The target was the flagellar protein FlgN from Hyphomicrobiales incertae sedis.

Target sequence: MSTRGAVIPMPTRDEAGHMVDRIVETVERLNSIMQRETELIRAAKLKEAGSLVEDKATLAGLYQRELEAVRAAASAIGRLVPDRAEVLRHRLAGLQETLSVNLAVVGTARAVAEDMMRTVADEVSRQQRPTVYGMQGQMAAPKAGPASISISRRS

Starting minibinder sequence: SEEEKKKIFEEGEKVYKEIKEMIEEKTGGKPEIEAKVDFFFYLLLSAYKMGAPEEELEEVLDELERMYEAVKKL

Modelled complex:
């Protein structure tokens, strides 16, 4: 507990300012990478979006540690560096907006992907239904997929 | 556990590669279908690297398995 917050019991003004400057920088970087990720997903450049994931995870971890420290010192920060605290508040609100857009874009892309795969299955069924007399019996009942077998049967 | 999460991710990689091979063989590589498969693998990769719970990784892997079955019927 004593080292968890990375907070000295009574930070100086300079220390409080440094804490806020660090997280503001981290928030700016996280905002930029999430905006780029959103752009790539919109463009269906999913391998390129995947290339950002490691860096995003690193920044998210850093952000969480820095936010924890700032929250532990929130009263001191508000008293000692109120102008910087206000900047941080605005940057956090901006990050929340960027996250909201990112999640909406991912959710939309997911829904489109799920609907398209159902359409592909329907095309196959429609093609088989009208023409091939003997093929009906050869479309055997579905069996467990390879991934399902691998997961459920690993011991 | 981290070991179990890794096994789930590695199985997802295997299933993803199999789906991509089937799409190429059966359709000559339709971009719209490939993009959807790429999206679900992106979800698995993102969840794994961001430290998502094992249950979430399994849910995304289940979606890849469903796509495997759908493409198999092409």
């Amino acid at each position: 507990m004593s080292t968890r917050g990375a907070v000295i019991p009574m930070p100086t003004r300079d220390e409080a300012g440094h804490m806020v400057d660090r997280i503001v920088e981290t928030v700016e970087r996280l905002n930029s990478i999430m905006q780029r990720e959103t752009e790539l997903i919109r463009a269906a450049k999913l391998k390129e979006a995947g290339s950002l994931v490691e860096d995003k995870a690193t920044l998210a971890g850093l952000y969480q540690r820095e936010l924890e420290a700032v929250r532990a010192a929130a009263s001191a920060i508000g008293r000692l560096v109120p102008d910087r605290a206000e900047v941080l508040r605005h940057r956090l609100a901006g990050l929340q907006e960027t996250l909201s857009v990112n999640l909406a874009v991912v959710g939309t892309a997911r829904a489109v992907a799920e609907d398209m795969m159902r359409t592909v299955a329907d095309e196959v069924s429609r093609q088989q239904r009208p023409t091939v007399y003997g093929m009906q019996g050869q479309m055997a009942a579905p069996k467990a997929g390879p991934a399902s077998i691998s997961i459920s049967r690993r011991s | 556990s981290e070991e179990e999460k890794k096994k789930i991710f590695e199985e997802g990689e295997k299933v993803y590669k199999e789906i991509k091979e089937m799409i190429e063989e059966k359709t000559g590589g339709k971009p719209e279908i490939e993009a959807k498969v790429d999206f679900f693998f992106y979800l698995l990769l993102s969840a794994y690297k961001m430290g998502a719970p094992e249950e979430e990784l399994e849910e995304v892997l289940d979606e890849l398995e469903r796509m495997y079955e759908a493409v198999k019927k092409l």

All structures and binding outcomes here are computed predictions, and none was checked by experiment.

The first variant combined L61Y and Y68F, both in helix 3 of the binder, and was predicted to weaken binding. Neither original residue had a steady contact with the target. The variant could not be placed on FlgN with confidence, so its contacts offered no explanation. The starting design remained the reference, the best design so far.

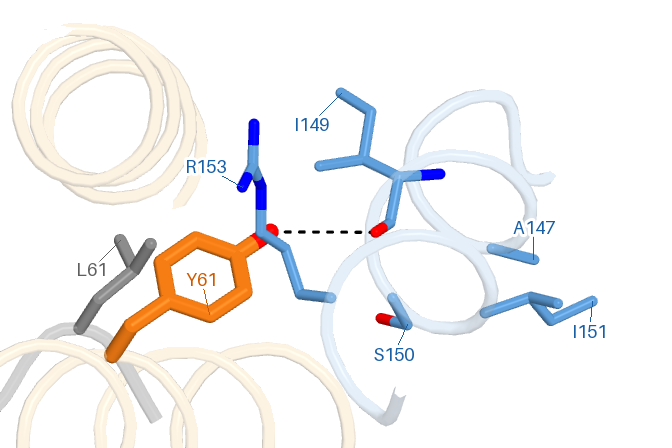
Close-up of L61Y with target residues A147, I149, S150, I151 and R153, showing the old side chain in gray, the new one in orange and the target's residues in blue. These views use one predicted model apiece and draw its polar contacts as dashes; the text goes by what most predictions agree on, which may be fewer bonds.

K20E, in helix 1, was predicted to strengthen binding greatly. The binder's K20 had sat close to the target's K47, putting like charges together, whereas E20 formed a salt bridge with it. The pose shifted, and the binder's Y16 gained a hydrogen bond and its D38 a salt bridge to that same lysine. Turning repulsion into attraction probably let this polar cluster form. This variant became the reference.

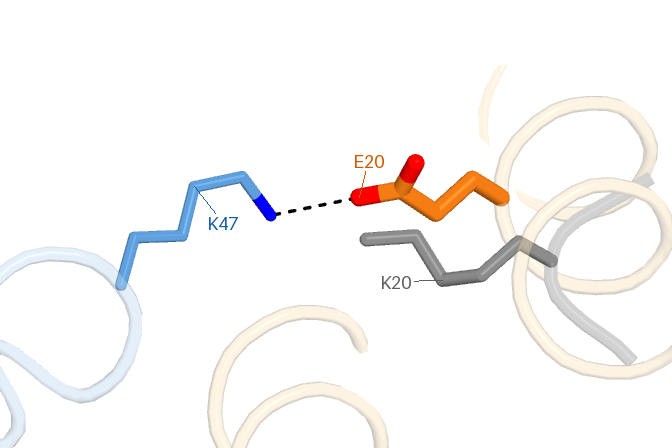
Close-up of K20E with the target's K47.

I33L, in helix 2, left predicted binding about the same. In the reference, I33 only grazed the target's M116, while leucine packed against it in a shifted pose. The two side chains are equal in size and similarly hydrophobic, and the closer contact brought no clear benefit. Isoleucine was kept.

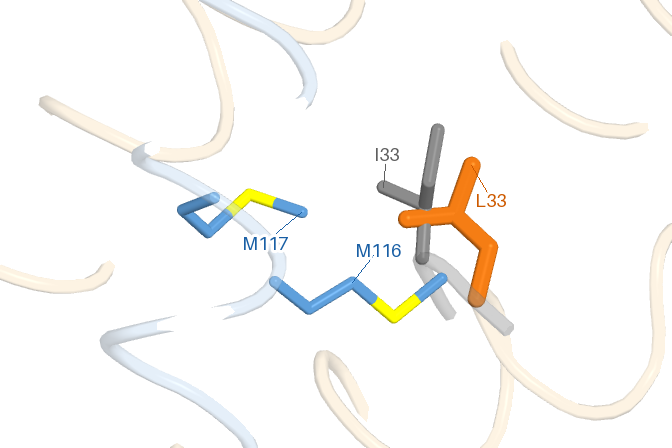
Close-up of I33L with the target's M116 and M117.

The helix 3 substitution E55K was predicted to weaken binding sharply. Neither side chain made a steady target contact, yet the pose moved. The binder's Y16 and D38 lost their bonds to the target's K47, and its M50 came away from the target's K56. The charge reversal may have acted indirectly, although no contact at position 55 showed how. It was not carried forward.

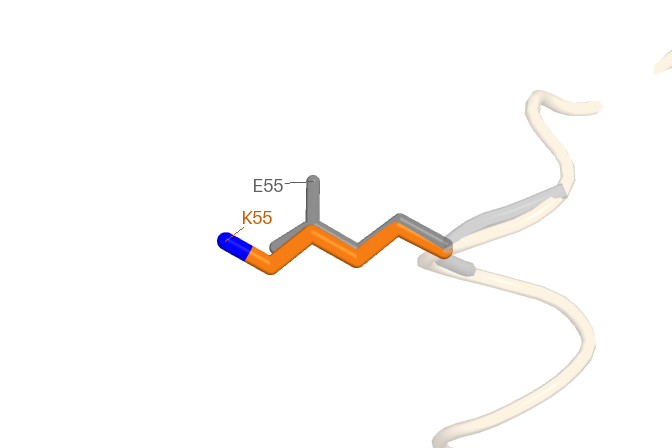
Close-up of E55K, with the old binder laid onto the new pose and no target residue near enough to be drawn.

Pairing E56S in helix 3 with L74T at the binder's C-terminus also gave much weaker predicted binding. The binder's E56 had no steady partner, but L74 had packed against the target's V120 and V124. A smaller, more polar threonine would plausibly suit those valines less well. However, the variant had no reliable pose, and the two substitutions were not tested separately. Both were dropped.

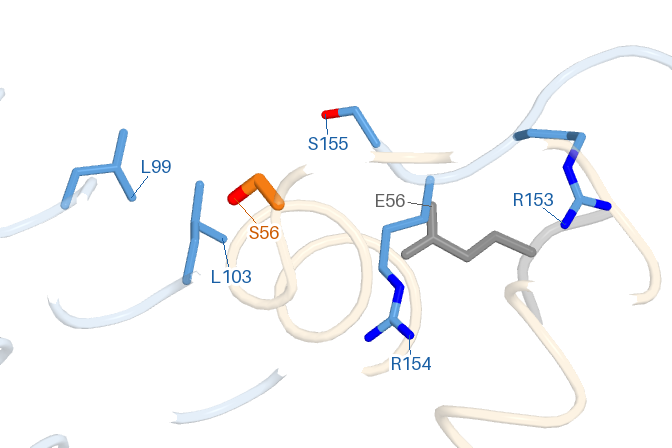
Close-up of E56S, with the variant laid onto the earlier design's pose and the target's L99, L103, R153, R154 and S155 drawn.

R66K, in helix 3, made no appreciable difference to predicted binding. Arginine and lysine both packed against the target's M117. Each carries a positive charge at the end of a flexible hydrocarbon stem, which was probably all the methionine needed as a packing surface. The reference kept R66.

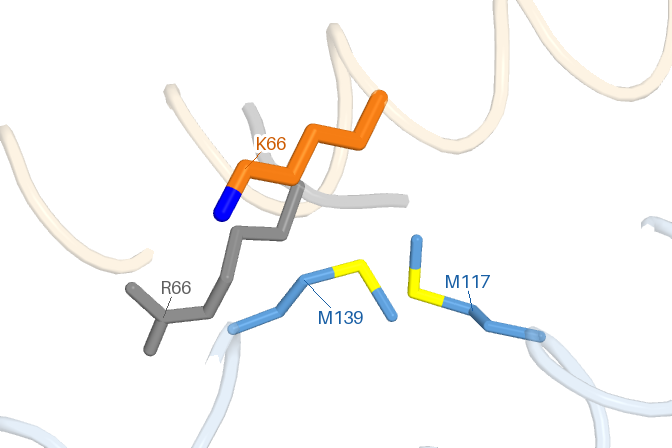
Close-up of R66K with the target's M117 and M139.

With I8V in helix 1, predicted binding was essentially unchanged. Position 8 had no steady contact with the target before or after losing a methyl group. The pose shifted and the binder's F40 came to rest against the target's E114, but this gave no net advantage, and I8 stayed.

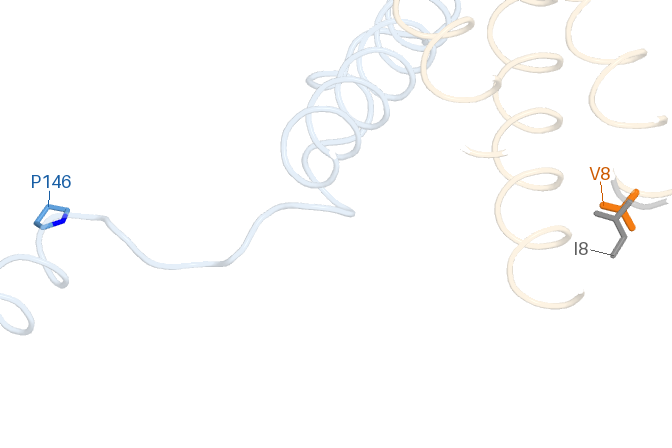
Close-up of I8V with the target's P146.

The next variant joined F40Y in helix 2 with A70L in helix 3, and was predicted to strengthen binding. F40 had packed on the target's A113, and tyrosine kept that contact while also reaching M117. A70 had scarcely reached the target's V120, whereas the longer leucine packed against M117 and A121. In the shifted pose, the binder's E63 also no longer lay close to the target's like-charged E114.

Fuller coverage of the hydrophobic surface around M117 was a likely reason for the gain, though neither substitution could be credited alone. Both were carried into the new reference.

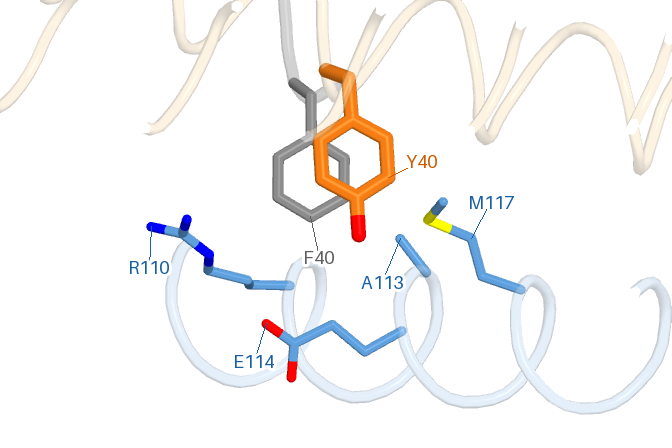
Close-up of F40Y with the target's R110, A113, E114 and M117.

A large loss of predicted binding followed L45A, in helix 2. The leucine had lain against the target's G50 and V53, while alanine made only marginal contact with V53. Because glycine has no side chain, it leaves a shallow hollow on a helix that a partner's bulky side chain can fill. Alanine was probably too short to do so, and L45 was retained.

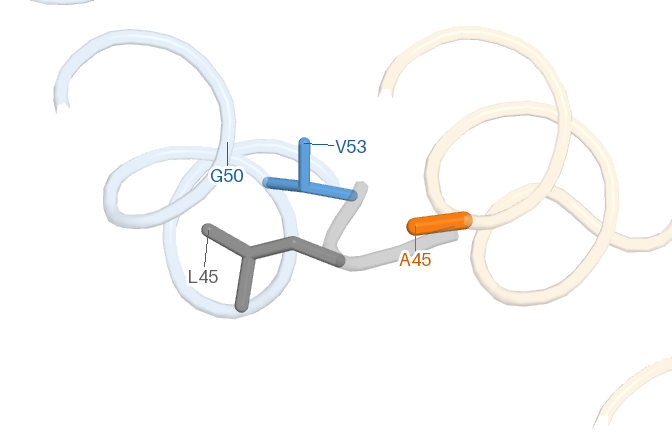
Close-up of L45A with the target's G50 and V53.

E20R, in helix 1, was predicted to weaken binding severely. It replaced the salt bridge to the target's K47 with a pairing of positive charges, like the one in the starting design. The binder's D38 lost its own bridge to K47, and its E63 again lay near the target's E114. Arginine thus appeared to share lysine's problem at this position, and it was rejected.

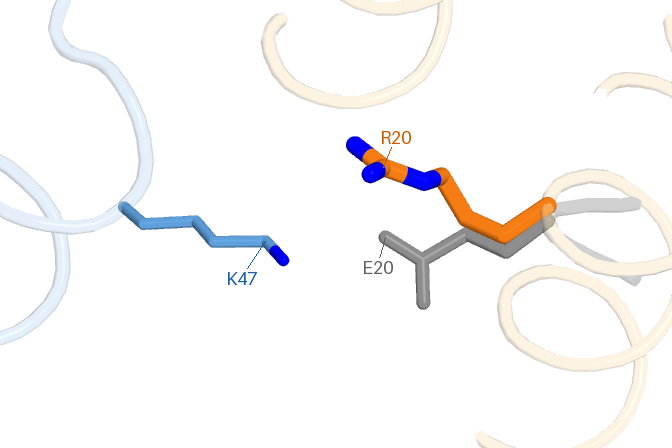
Close-up of E20R with the target's K47.

E20F, at the same position, also weakened predicted binding, though by less. Phenylalanine made only glancing contact with the target's K47, and the binder's E63 was once more close to the target's E114. A neutral ring avoided repelling the lysine but could not form a salt bridge with it. Taken together, the residues tried here suggested that a negative charge was best, a positive charge worst and a neutral side chain in between. E20 stayed.

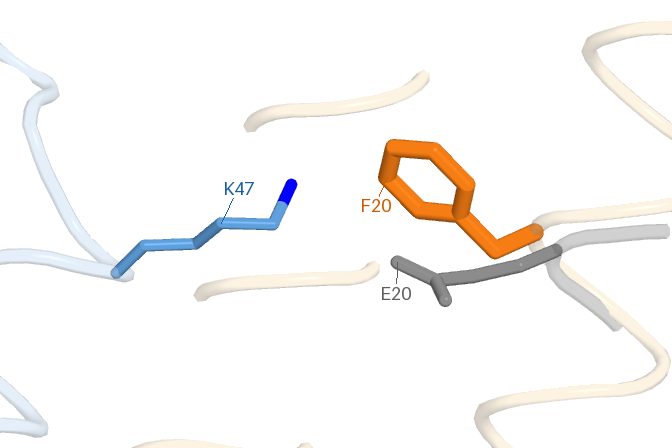
Close-up of E20F with the target's K47.

Y42D and L45N, made together in helix 2, were predicted to weaken binding greatly. Y42 had hydrogen-bonded to the target's E37 and packed against E37, I41, A49 and V53. The variant adopted a different pose, in which D42 still touched V53 and formed a salt bridge with the target's K56, but sat near the like-charged E37. N45 gave up the leucine's packing on G50 and V53 and only brushed the target's A57.

The new salt bridge apparently could not make up for replacing large, mostly nonpolar side chains with small polar ones. The share of each substitution was unclear, although L45A had already shown that position 45 was sensitive. Neither was kept.

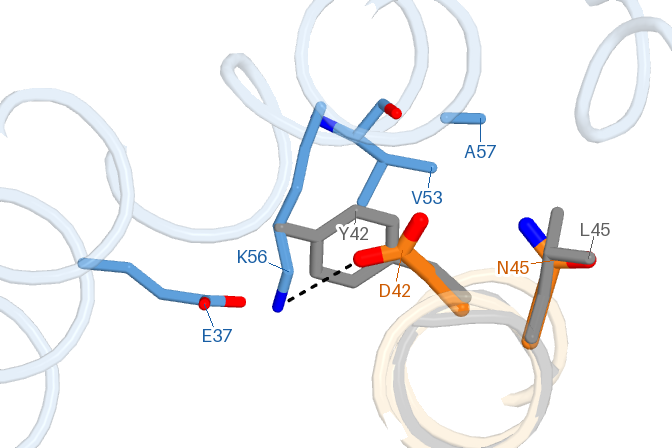
Close-up of Y42D and L45N, with the old binder laid onto the new pose and the target's E37, V53, K56 and A57 drawn.

Predicted binding fell steeply with M50V, in helix 2. The long, flexible methionine had reached the target's K56, A57 and A60, but valine held no steady contact. The pose shifted, and the binder's S46 lost its packing on the target's V53. Since both residues are hydrophobic, the loss probably came from valine's shorter reach and branched shape. The reference kept M50.

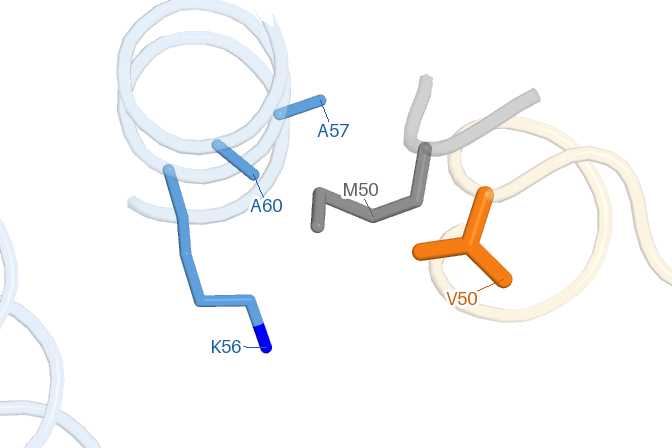
Close-up of M50V with the target's K56, A57 and A60.

E63I, in helix 3, was predicted to weaken binding. The glutamate had only lightly touched the target's R110 and M117, while isoleucine packed against M117. That added hydrophobic contact did not explain the outcome. Losing a negative charge in the neighborhood of R110 may have mattered, but the reference showed no salt bridge there. E63 was retained.

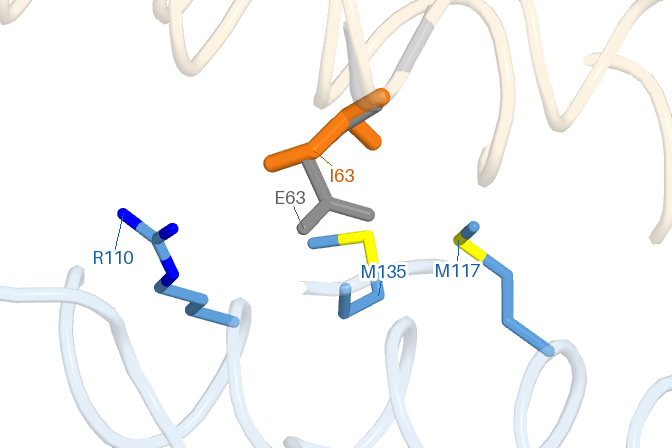
Close-up of E63I, with the old binder laid onto the new pose and the target's R110, M117 and M135 drawn.

F39Y, in helix 2, reduced predicted binding strength. F39 had nestled among the target's L46, V106, A109, R110 and A113. In a shifted pose, tyrosine kept L46, A109 and A113 and picked up V112, but lost V106 and R110. The binder's Y42 gained contact with the target's G50, while its K36 left A113 and its D38 lost the salt bridge to K47. The added hydroxyl probably fitted poorly in this largely nonpolar pocket, and the substitution was set aside.

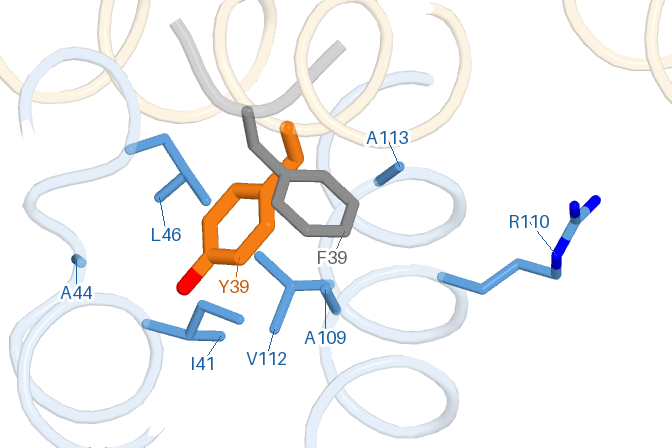
Close-up of F39Y with the target's I41, A44, L46, A109, R110, V112 and A113.

At the neighboring position, Y40N was predicted to weaken binding as well. Tyrosine had covered the target's A113 and M117, whereas asparagine barely reached M117. The binder's F39 also lost contact with the target's V106, although Y42 gained one with G50. A small amide seemed a poor replacement for the broad surface of an aromatic ring, so Y40 stayed.

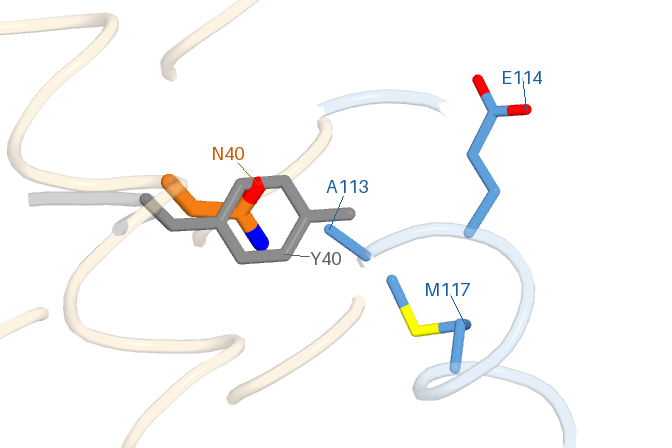
Close-up of Y40N with the target's A113, E114 and M117.

K36A, in helix 2, was predicted to strengthen binding. Alanine packed on the target's A113 and M116, just as lysine had. The gains appeared elsewhere, with the binder's E32 now packing on the target's M116, I33 on V120 and L74 on E123. Removing a long, charged side chain from a nonpolar patch may have let the helices settle together more snugly, and alanine is also a good helix former. This variant became the reference.

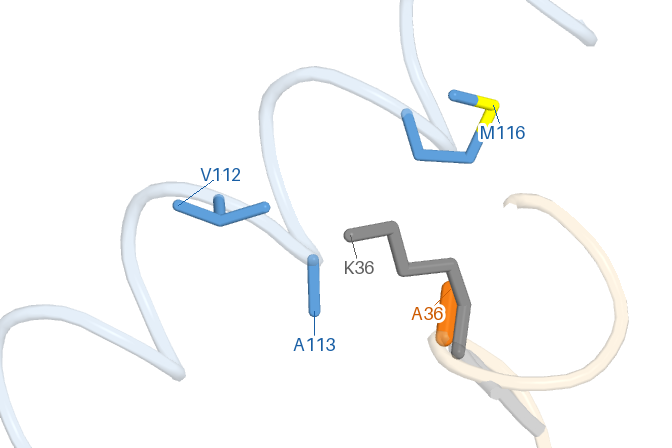
Close-up of K36A with the target's V112, A113 and M116.

F39Y was then tried on this new reference and again weakened predicted binding. As before, tyrosine held on to the target's L46, A109 and A113 but lost V106 and R110. The binder's Y42 gained packing on L46, while its I33 lost M116. Seeing the same losses at position 39 in both backgrounds supported the inference that the pocket itself preferred phenylalanine, which was kept.

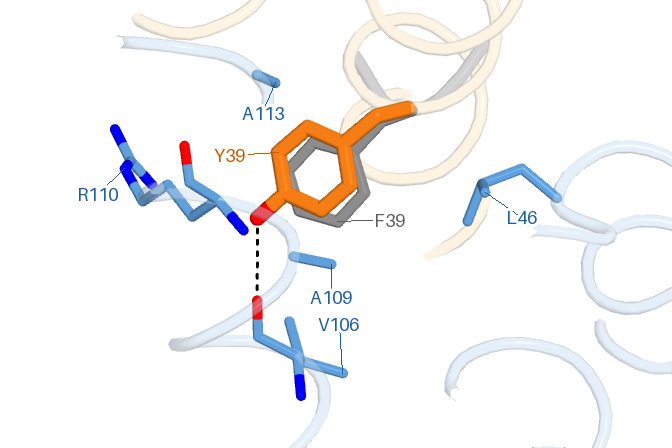
Close-up of F39Y with the target's L46, V106, A109, R110 and A113.

M67I, in helix 3, neither strengthened nor weakened predicted binding appreciably. Both side chains packed on the target's M117. The binder's L70 gained contact with the target's V120, but Y40 and R66 lost M117, and L43 lost R110. The patch appeared to tolerate this rearrangement without benefiting from it, so M67 remained.

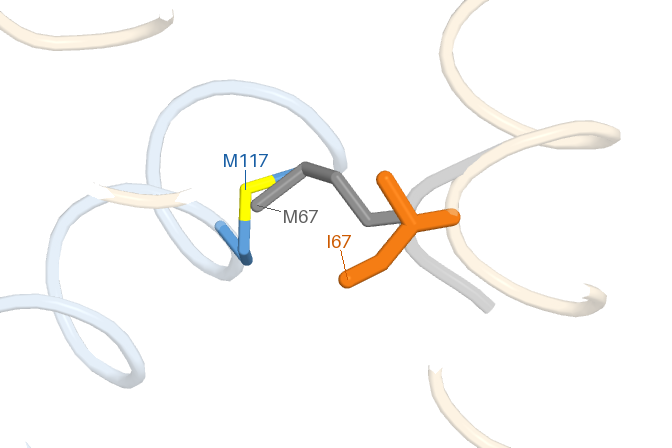
Close-up of M67I with the target's M117.

The best design overall was therefore the one carrying K20E, K36A, F40Y and A70L. It was predicted to bind much more strongly than the starting design, and its interface was modelled with confidence.

Final sequence: SEEEKKKIFEEGEKVYKEIEEMIEEKTGGKPEIEAAVDFYFYLLLSAYKMGAPEEELEEVLDELERMYELVKKL

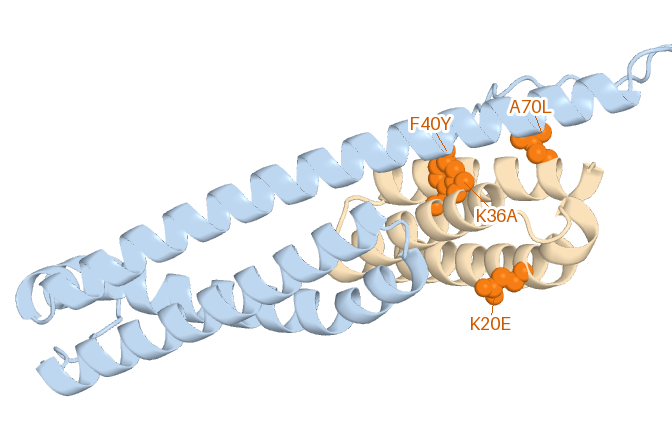
The whole final complex, with the target in pale blue, the binder in pale orange and the side chains that differ from the start as orange spheres.

For this target, the predictions favored a largely hydrophobic interface centered on the binder's helix 2, with a polar anchor at the target's K47. That lysine was best met by a negative charge at binder position 20, supported by Y16 and D38. Along the target's stretch from G50 to A60, the favored side chains were nonpolar and long enough to reach, namely leucine at binder position 45 and methionine at 50. Beside them, the binder's Y42 both packed and hydrogen-bonded to the target's E37, though it was never changed alone. The pocket formed by the target's L46, V106, A109, R110 and A113 preferred phenylalanine at binder position 39.

On the target's surface from A113 to V124, the predictions favored a small residue at binder position 36, an aromatic ring at 40 and leucine at 70, with the caveat that Y40 and L70 were introduced together. Conservative substitutions at binder positions 8, 33, 66 and 67 made little difference.

The predictions argued against a positive charge facing K47, a hydroxyl on the ring at binder position 39, and shorter side chains at 40, 45 or 50. They also favored keeping the binder's E55 and E63, although direct contacts explained neither preference. An added contact did not guarantee stronger predicted binding, so each substitution had to be judged by what happened across the whole interface.